Interviewer: The starting design is a helical minibinder of 86 residues, set against an XRE family transcriptional regulator from Bombilactobacillus bombi.

Target: MTINQLLCKERKKQHLSVRKLAEIIQIKYDYFVSKSTLNYIEQPGKGIDAKLLFILIDYYQLDIVKIQNIFLAEKNKKNSHKE

Starting design: SEEETVEQAFEFWEYLAEAALDTDDPIAMRMVYKWLRQRLELLKKQGADEKVIEEFEKMKEEFEKEVERFEKEEEEEEEEEEEKEG

In silico complex, binder last:
């Protein structure tokens, strides 16, 4: 599972549209983010702005060690598939 | 590859700290600082190597100093603009 897929899963678990999530982030964190940006970062392999990623980790109350392990697992999978 | 990912973990955390500072946002800095503290406490409870713990403590202290510097600059701006202070 990639970080992008995890973020998508968490949003859907709360039954939030990307528009609603953008509204919550703007109100709670005083941070502007577009619907287009939120759609983009939930696609596999897409880069995520660091500030937005941190906000989402905090909002969803995600375990940062789990996030670290996802990044490390992605790195190791690429190395394992080079055969 | 071996399960010794300590060096990769340090690189990840250094990246987070640098990224937080680049945001110029105290909220992002406090989030990363909180996560650094949580990671350090976990390492201590699990009995991690003392050198690993020392390196994480050093990283945390350096990050804390940068956050404090940023917060002082913000405080100075607020003092200059407190015309409506009751």
């Amino acid at each position: 599972m990639t970080i992008n897929q995890l973020l998508c899963k968490e949003r859907k678990k709360q039954h939030l549209s990307v528009r609603k999530l953008a509204e919550i982030i703007q109100i709670k964190y005083d941070y502007f983010v577009s619907k287009s940006t939120l759609n983009y970062i939930e696609q596999p392999g897409k880069g995520i702005d660091a500030k937005l990623l941190f906000i989402l980790i905090d909002y969803y109350q995600l375990d940062i060690v789990k996030i670290q392990n996802i990044f490390l697992a992605e790195k190791n999978k690429k190395n394992s598939h080079k055969e | 590859s071996e399960e010794e990912t300590v060096e990769q973990a340090f690189e990840f955390w250094e990246y987070l700290a640098e990224a937080a500072l680049d945001t110029d946002d105290p909220i992002a800095m406090r989030m990363v600082y909180k996560w650094l503290r949580q990671r350090l406490e976990l390492l201590k409870k699990q009995g991690a190597d003392e050198k690993v713990i020392e390196e994480f403590e050093k990283m945390k202290e350096e990050f804390e100093k940068e956050v404090e510097r940023f917060e002082k600059e913000e405080e100075e701006e607020e003092e200059e603009e407190e015309e409506k202070e009751g």

How does it sit?

Designer: Its first two helices lie across a largely hydrophobic, helical patch. Binder F12 rests on target I67, Q68 and F71, and binder W35 on target F54, I57 and I64. Binder D25 and K34 form salt bridges with target K51 and D58, respectively. All structures and binding outcomes here are computed, with none tested experimentally.

Interviewer: Take A to N at position 9, D to E at 25, K to H at 34 and W to A at 35. Is that mutant better, worse or the same?

Designer: Worse, by prediction, and it finds no reliable pose. Alanine removes the ring covering target F54, I57 and I64, while histidine probably weakens the pairing with target D58. Either could matter.

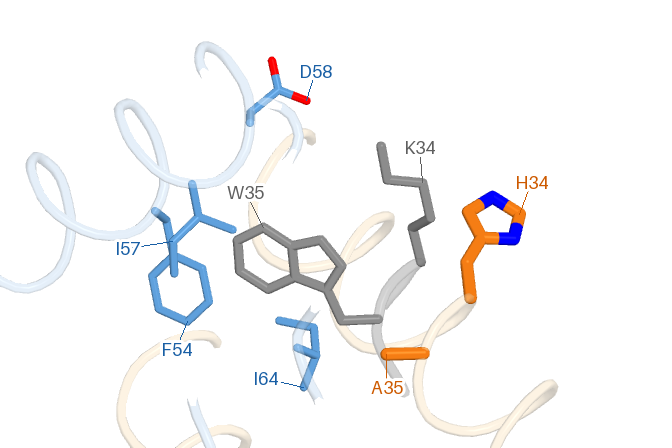
Binder swaps W to A at 35 and K to H at 34 near target F54, I57, D58 and I64, with old side chains gray, new ones orange and target residues blue. The close-ups each come from a single predicted structure, whose polar contacts are dashed; a bond that most other predictions lack is treated as absent in the text.

Interviewer: Would I regret ordering I to L at position 27, M to L at 31 and E to P at 50?

Designer: No, predicted binding improves, making this the running best. On helix 2, L27 reaches target Y29 and I55, where isoleucine had no lasting contact. L31 keeps methionine's contacts with target F54 and D58 but leaves Y29. Position 50 stays off the interface, so the extra hydrophobic coverage is a plausible cause.

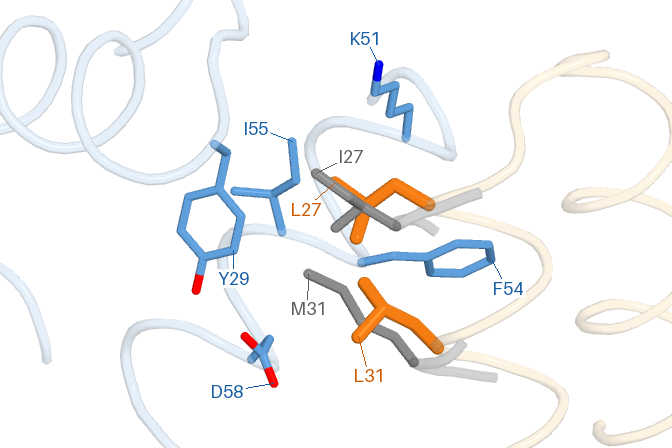
M to L at 31 and I to L at 27, with target Y29, K51, F54, I55 and D58.

Interviewer: If built, would W to M at position 13, E to Q at 18 and W to F at 35 beat the running best?

Designer: Most likely, with a large predicted gain, so all three carry forward. F35 keeps tryptophan's partners and adds target D58, while binder L27 gains target K51 and binder L31 gains target I55. Perhaps the smaller ring lets helix 2 settle closer. M13 still touches target I64, and Q18 makes no contact. The gain comes despite losing W13's hydrogen bond to target Q68 and a salt bridge from binder E11 to target K75.

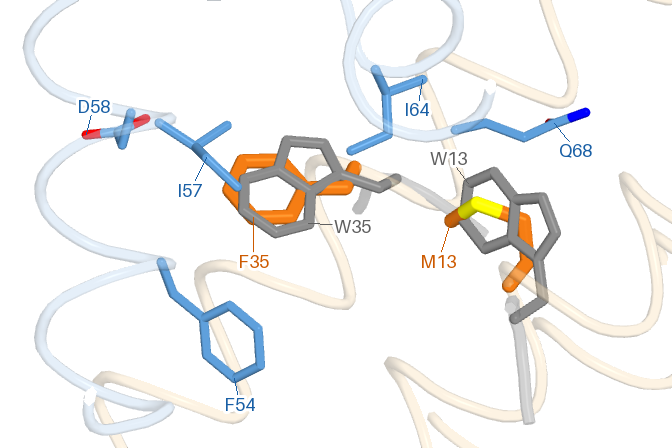
W to F at 35 and W to M at 13, with target F54, I57, D58, I64 and Q68.

Interviewer: Do A to R at position 9, F to T at 12 and L to R at 16 raise predicted affinity?

Designer: No, it falls steeply, with no convincing pose. On helix 1, threonine cannot span target I64, I67, Q68 and F71 as F12 does. Arginine at 16 brings charge to where leucine meets target F54 and I64, probably a costly burial.

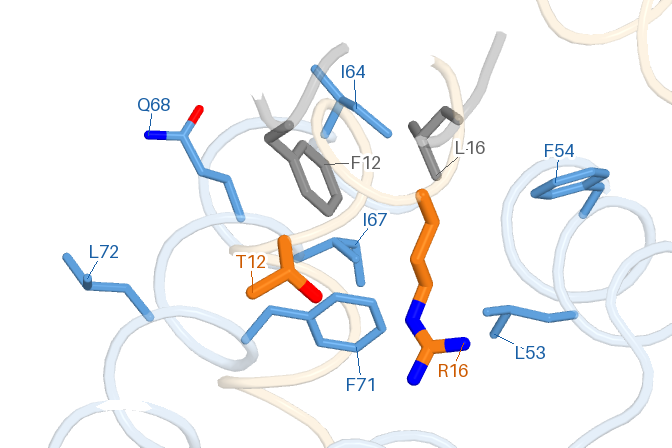
F to T at 12 and L to R at 16, overlaid on the earlier pose, with target L53, F54, I64, I67, Q68, F71 and L72.

Interviewer: With D to E at position 25, L to V at 31 and K to F at 34, would the binder hold more firmly?

Designer: No, much less firmly in the model. E25 preserves the bridge to target K51, but F34 loses the one to D58. The shorter V31 keeps target F54 and gives up I55 and D58. Binder F35 also slips off F54 and D58, and new contacts elsewhere apparently don't compensate.

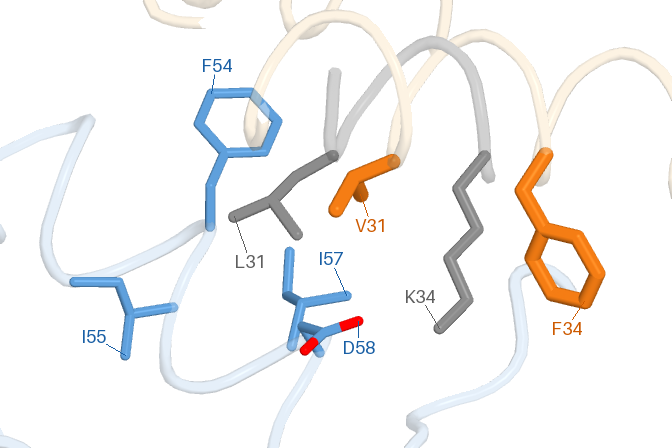
L to V at 31 and K to F at 34, with target F54, I55, I57 and D58.

Interviewer: How does Q to W at position 8, F to Y at 12 and L to H at 31 compare?

Designer: Far worse, as modeled, and its placement is uncertain. Histidine puts a polar ring against target F54 and I55, tyrosine adds a hydroxyl to a mostly greasy contact, and tryptophan is much bulkier than the glutamine beside target L72. I can't separate their effects.

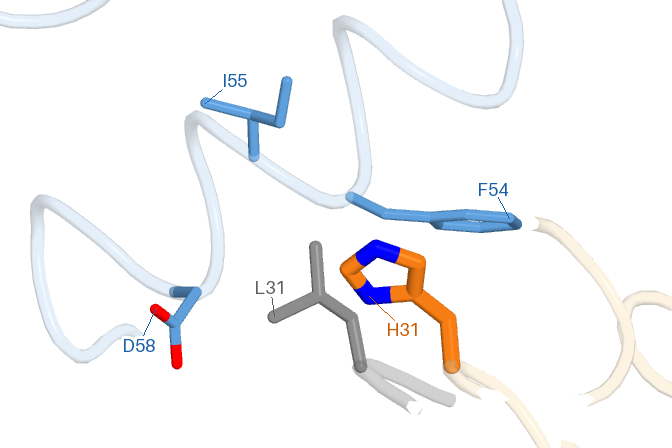
L to H at 31, overlaid on the earlier pose, with target F54, I55 and D58.

Interviewer: Would Q to I at position 8, A to W at 28 and F to I at 35 be a regrettable order?

Designer: Probably; predicted binding drops sharply, without a trustworthy pose. Binder A28 lies against target K51 and F54, likely leaving little room for tryptophan. Isoleucine at 35 stays hydrophobic but lacks the ring's broad face.

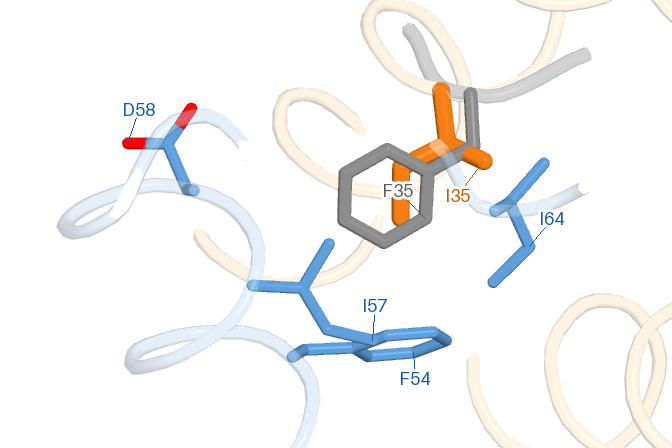
F to I at 35, with target F54, I57, D58 and I64.

Interviewer: Could F to M at position 12, A to E at 28, F to M at 35 and L to M at 42 beat the running best?

Designer: Probably not; it's predicted to fall far short, with no settled pose. Both interface phenylalanines become flexible chains, which may fill their sites less well. Glutamate at 28 might pair with target K51, but could also crowd F54.

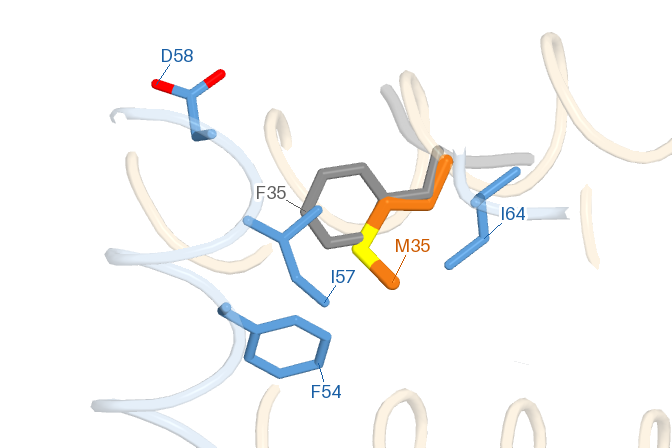
F to M at 35, with target F54, I57, D58 and I64.

Interviewer: Is affinity expected to rise with F to Y at position 12, L to W at 27 and L to K at 42?

Designer: No, the expected loss is large, and no dependable pose emerges. Tryptophan may overfill leucine's place against target Y29, K51 and I55, and lysine brings charge near target V65. Tyrosine at 12 again accompanies a loss, though never as a lone swap.

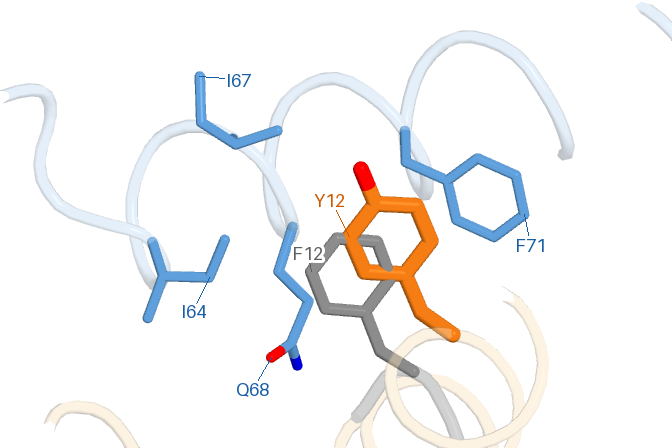
F to Y at 12, with target I64, I67, Q68 and F71.

Interviewer: Would Y to M at position 15, L to I at 40 and V to I at 67 give a firmer hold?

Designer: Yes, firmer by prediction, and this becomes the running best. M15 just grazes target F71, where tyrosine had no steady contact. Binder positions 40 and 67 stay off the interface, so contacts explain little of the gain.

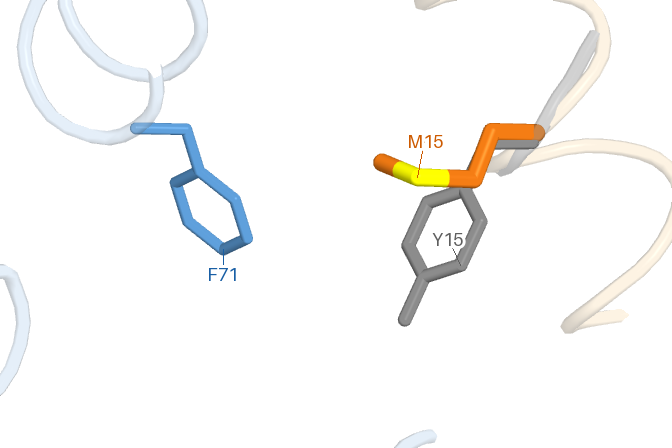
Y to M at 15, with target F71.

Interviewer: Better, worse or the same for E to D at position 4, L to I at 16, A to Q at 20 and D to G at 25?

Designer: Much worse in the prediction, which can't place it confidently. Glycine in the loop removes the charge that pairs with target K51. Isoleucine branches nearer the backbone than leucine and may fit target F54 and I64 poorly, while glutamine adds bulk beside F54.

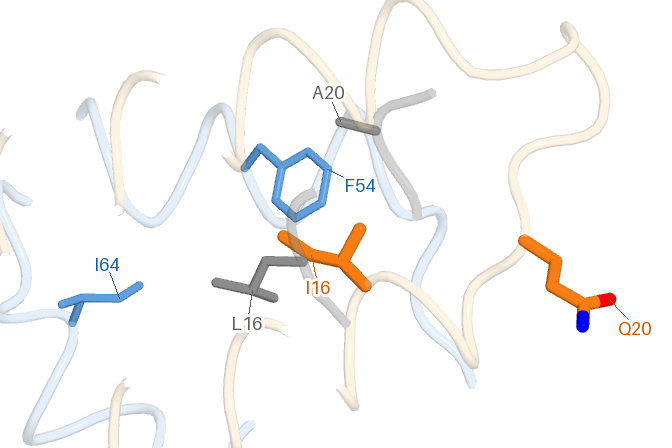
L to I at 16 and A to Q at 20, overlaid on the earlier pose, with target F54 and I64.

Interviewer: Would I regret M to F at position 13, A to W at 28 and L to H at 31?

Designer: Probably; modeled binding is far weaker and the pose unresolved. M13 only brushes target I64. The other swaps, both seen in earlier losses, put bulk and polarity beside target F54, making them my likelier suspects.

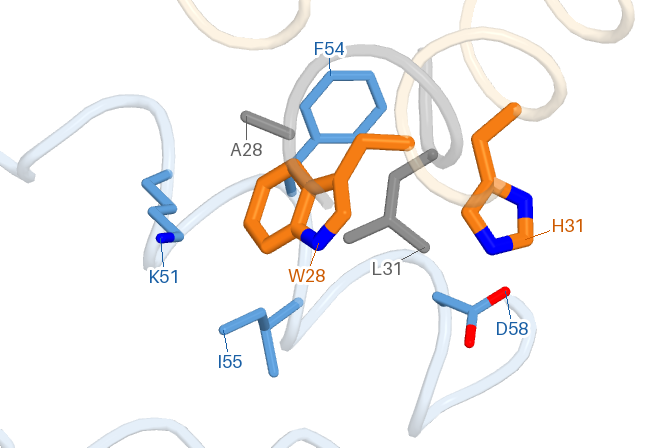
A to W at 28 and L to H at 31, with target K51, F54, I55 and D58.

Interviewer: Would a mutant with E to I at position 4, T to A at 5, R to K at 69 and E to P at 81 beat the running best?

Designer: Most likely, yes; it's predicted to bind better and takes over. None of these positions holds a target contact before or after, so the contacts don't explain it.

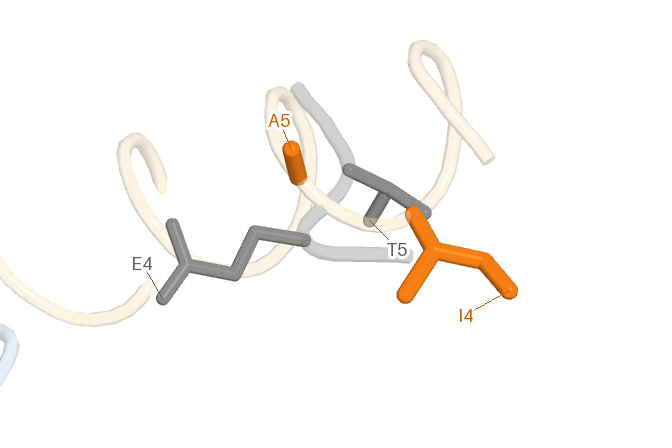
E to I at 4 and T to A at 5, with the old binder overlaid on the new pose and no target residue close enough to draw.

Interviewer: Do Q to D at position 8, L to G at 31 and K to Y at 34 increase computed affinity?

Designer: No, they greatly reduce it, leaving the pose in doubt. Glycine removes the side chain covering target F54, I55 and D58 and may loosen helix 2. Tyrosine cannot make lysine's salt bridge, and aspartate places charge beside target L72.

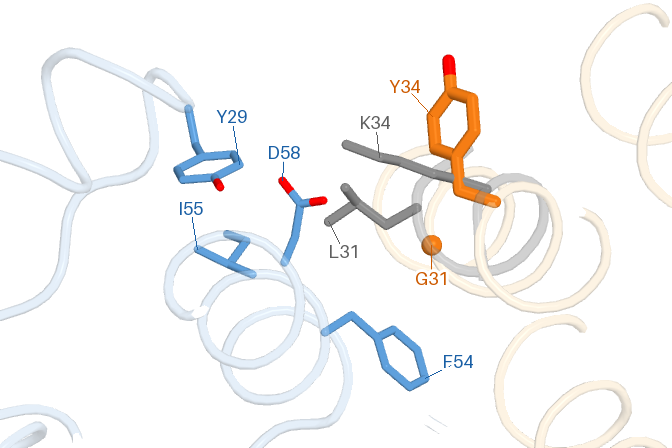
L to G at 31 and K to Y at 34, overlaid on the earlier pose, with target Y29, F54, I55 and D58.

Interviewer: Would A to G at position 20, R to Y at 39 and E to K at 83 tighten the grip?

Designer: No, the predicted grip is much looser. Y39 keeps arginine's contact with target I64, loses V65 and gains a hydrogen bond to Q68. G20 still skims target F54, and position 83 touches nothing on the target. Glycine may destabilize helix 1, but these contacts hardly explain so large a drop.

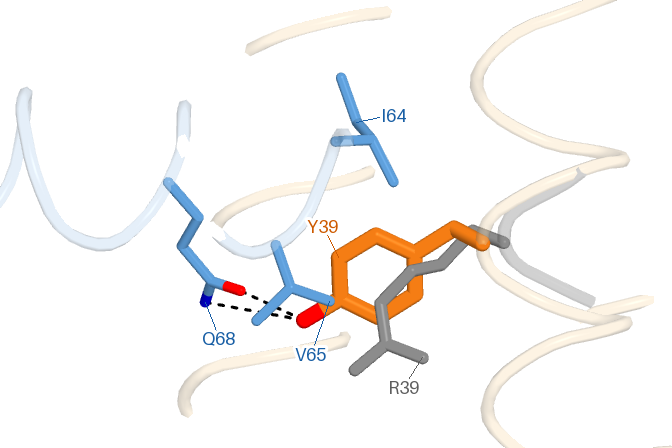
R to Y at 39, with target I64, V65 and Q68.

Interviewer: Where does A to S at position 9, V to I at 32, F to Y at 35 and R to Y at 39 land?

Designer: Far below the running best, by prediction. S9 and Y39 both hydrogen-bond to target Q68, and I32 stays on target F54. But Y35 loses target F54 and D58, binder L27 and A28 leave target K51, and binder L31 leaves target I55. The hydroxyl at 35 may displace helix 2, outweighing the new contacts.

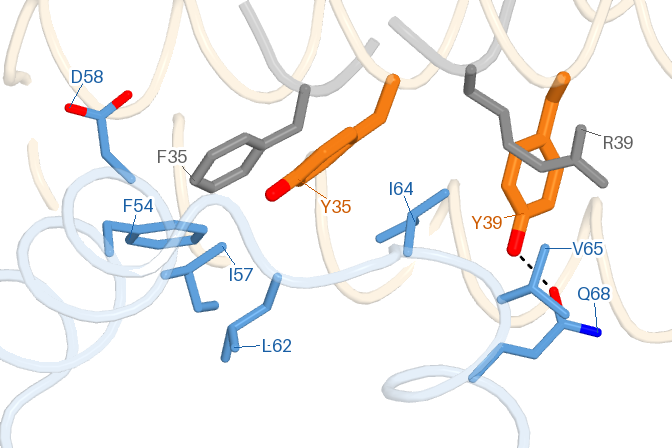
F to Y at 35 and R to Y at 39, with target F54, I57, D58, L62, I64, V65 and Q68.

Interviewer: Would I regret Q to K at position 38, L to G at 42 and E to A at 68?

Designer: Not really; predicted binding is about unchanged, and the running best stays. Binder positions 38 and 68 make no steady contact, and glycine loses only L42's light touch on target V65, which seems dispensable.

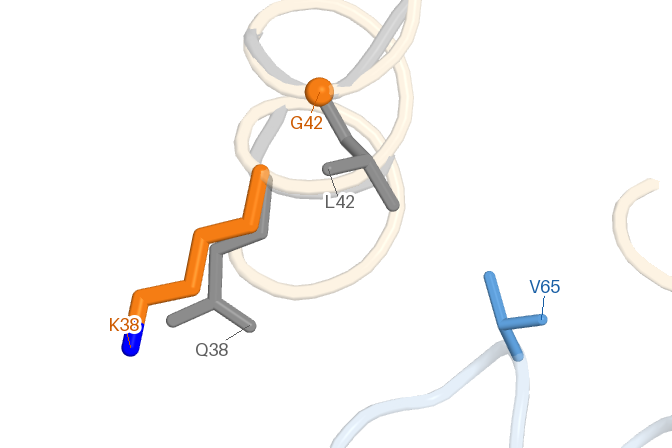
L to G at 42 and Q to K at 38, with target V65.

Interviewer: Which design comes out best overall?

Designer: The mutant completed by the swaps at 4, 5, 69 and 81. It has a confident modeled interface and far better predicted binding than the start.

Final design: SEEIAVEQAFEFMEMLAQAALDTDDPLAMRLVYKFLRQRIELLKKQGADPKVIEEFEKMKEEFEKEIEKFEKEEEEEEEEPEEKEG

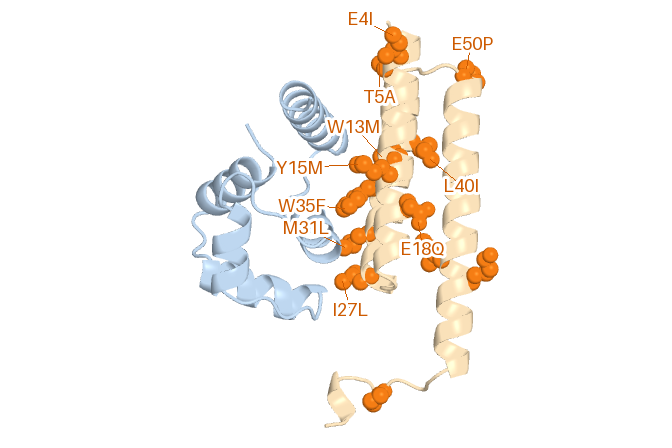
The final complex, with target pale blue, binder pale orange and side chains that differ from the start as orange spheres.

Interviewer: So what does this target want?

Designer: The predictions favor close hydrophobic packing. Binder F35 covers target F54, I57 and I64, and binder F12 covers target I67 and F71. Leucines at binder 16, 27 and 31 meet target I64, Y29, I55 and F54, with small A28 and V32 also against F54. Around these, binder D25 and K34 supply opposite charges to target K51 and D58, while binder Q8 and R39 rest on target L72 and V65.

They disfavor losing the phenylalanine rings or adding hydroxyls to them, bulk at 28, shorter or polar residues at 31, and giving up either salt bridge. Extra hydrogen bonds to target Q68 bring no rescue. Since the swaps always come in groups, each preference is an inference.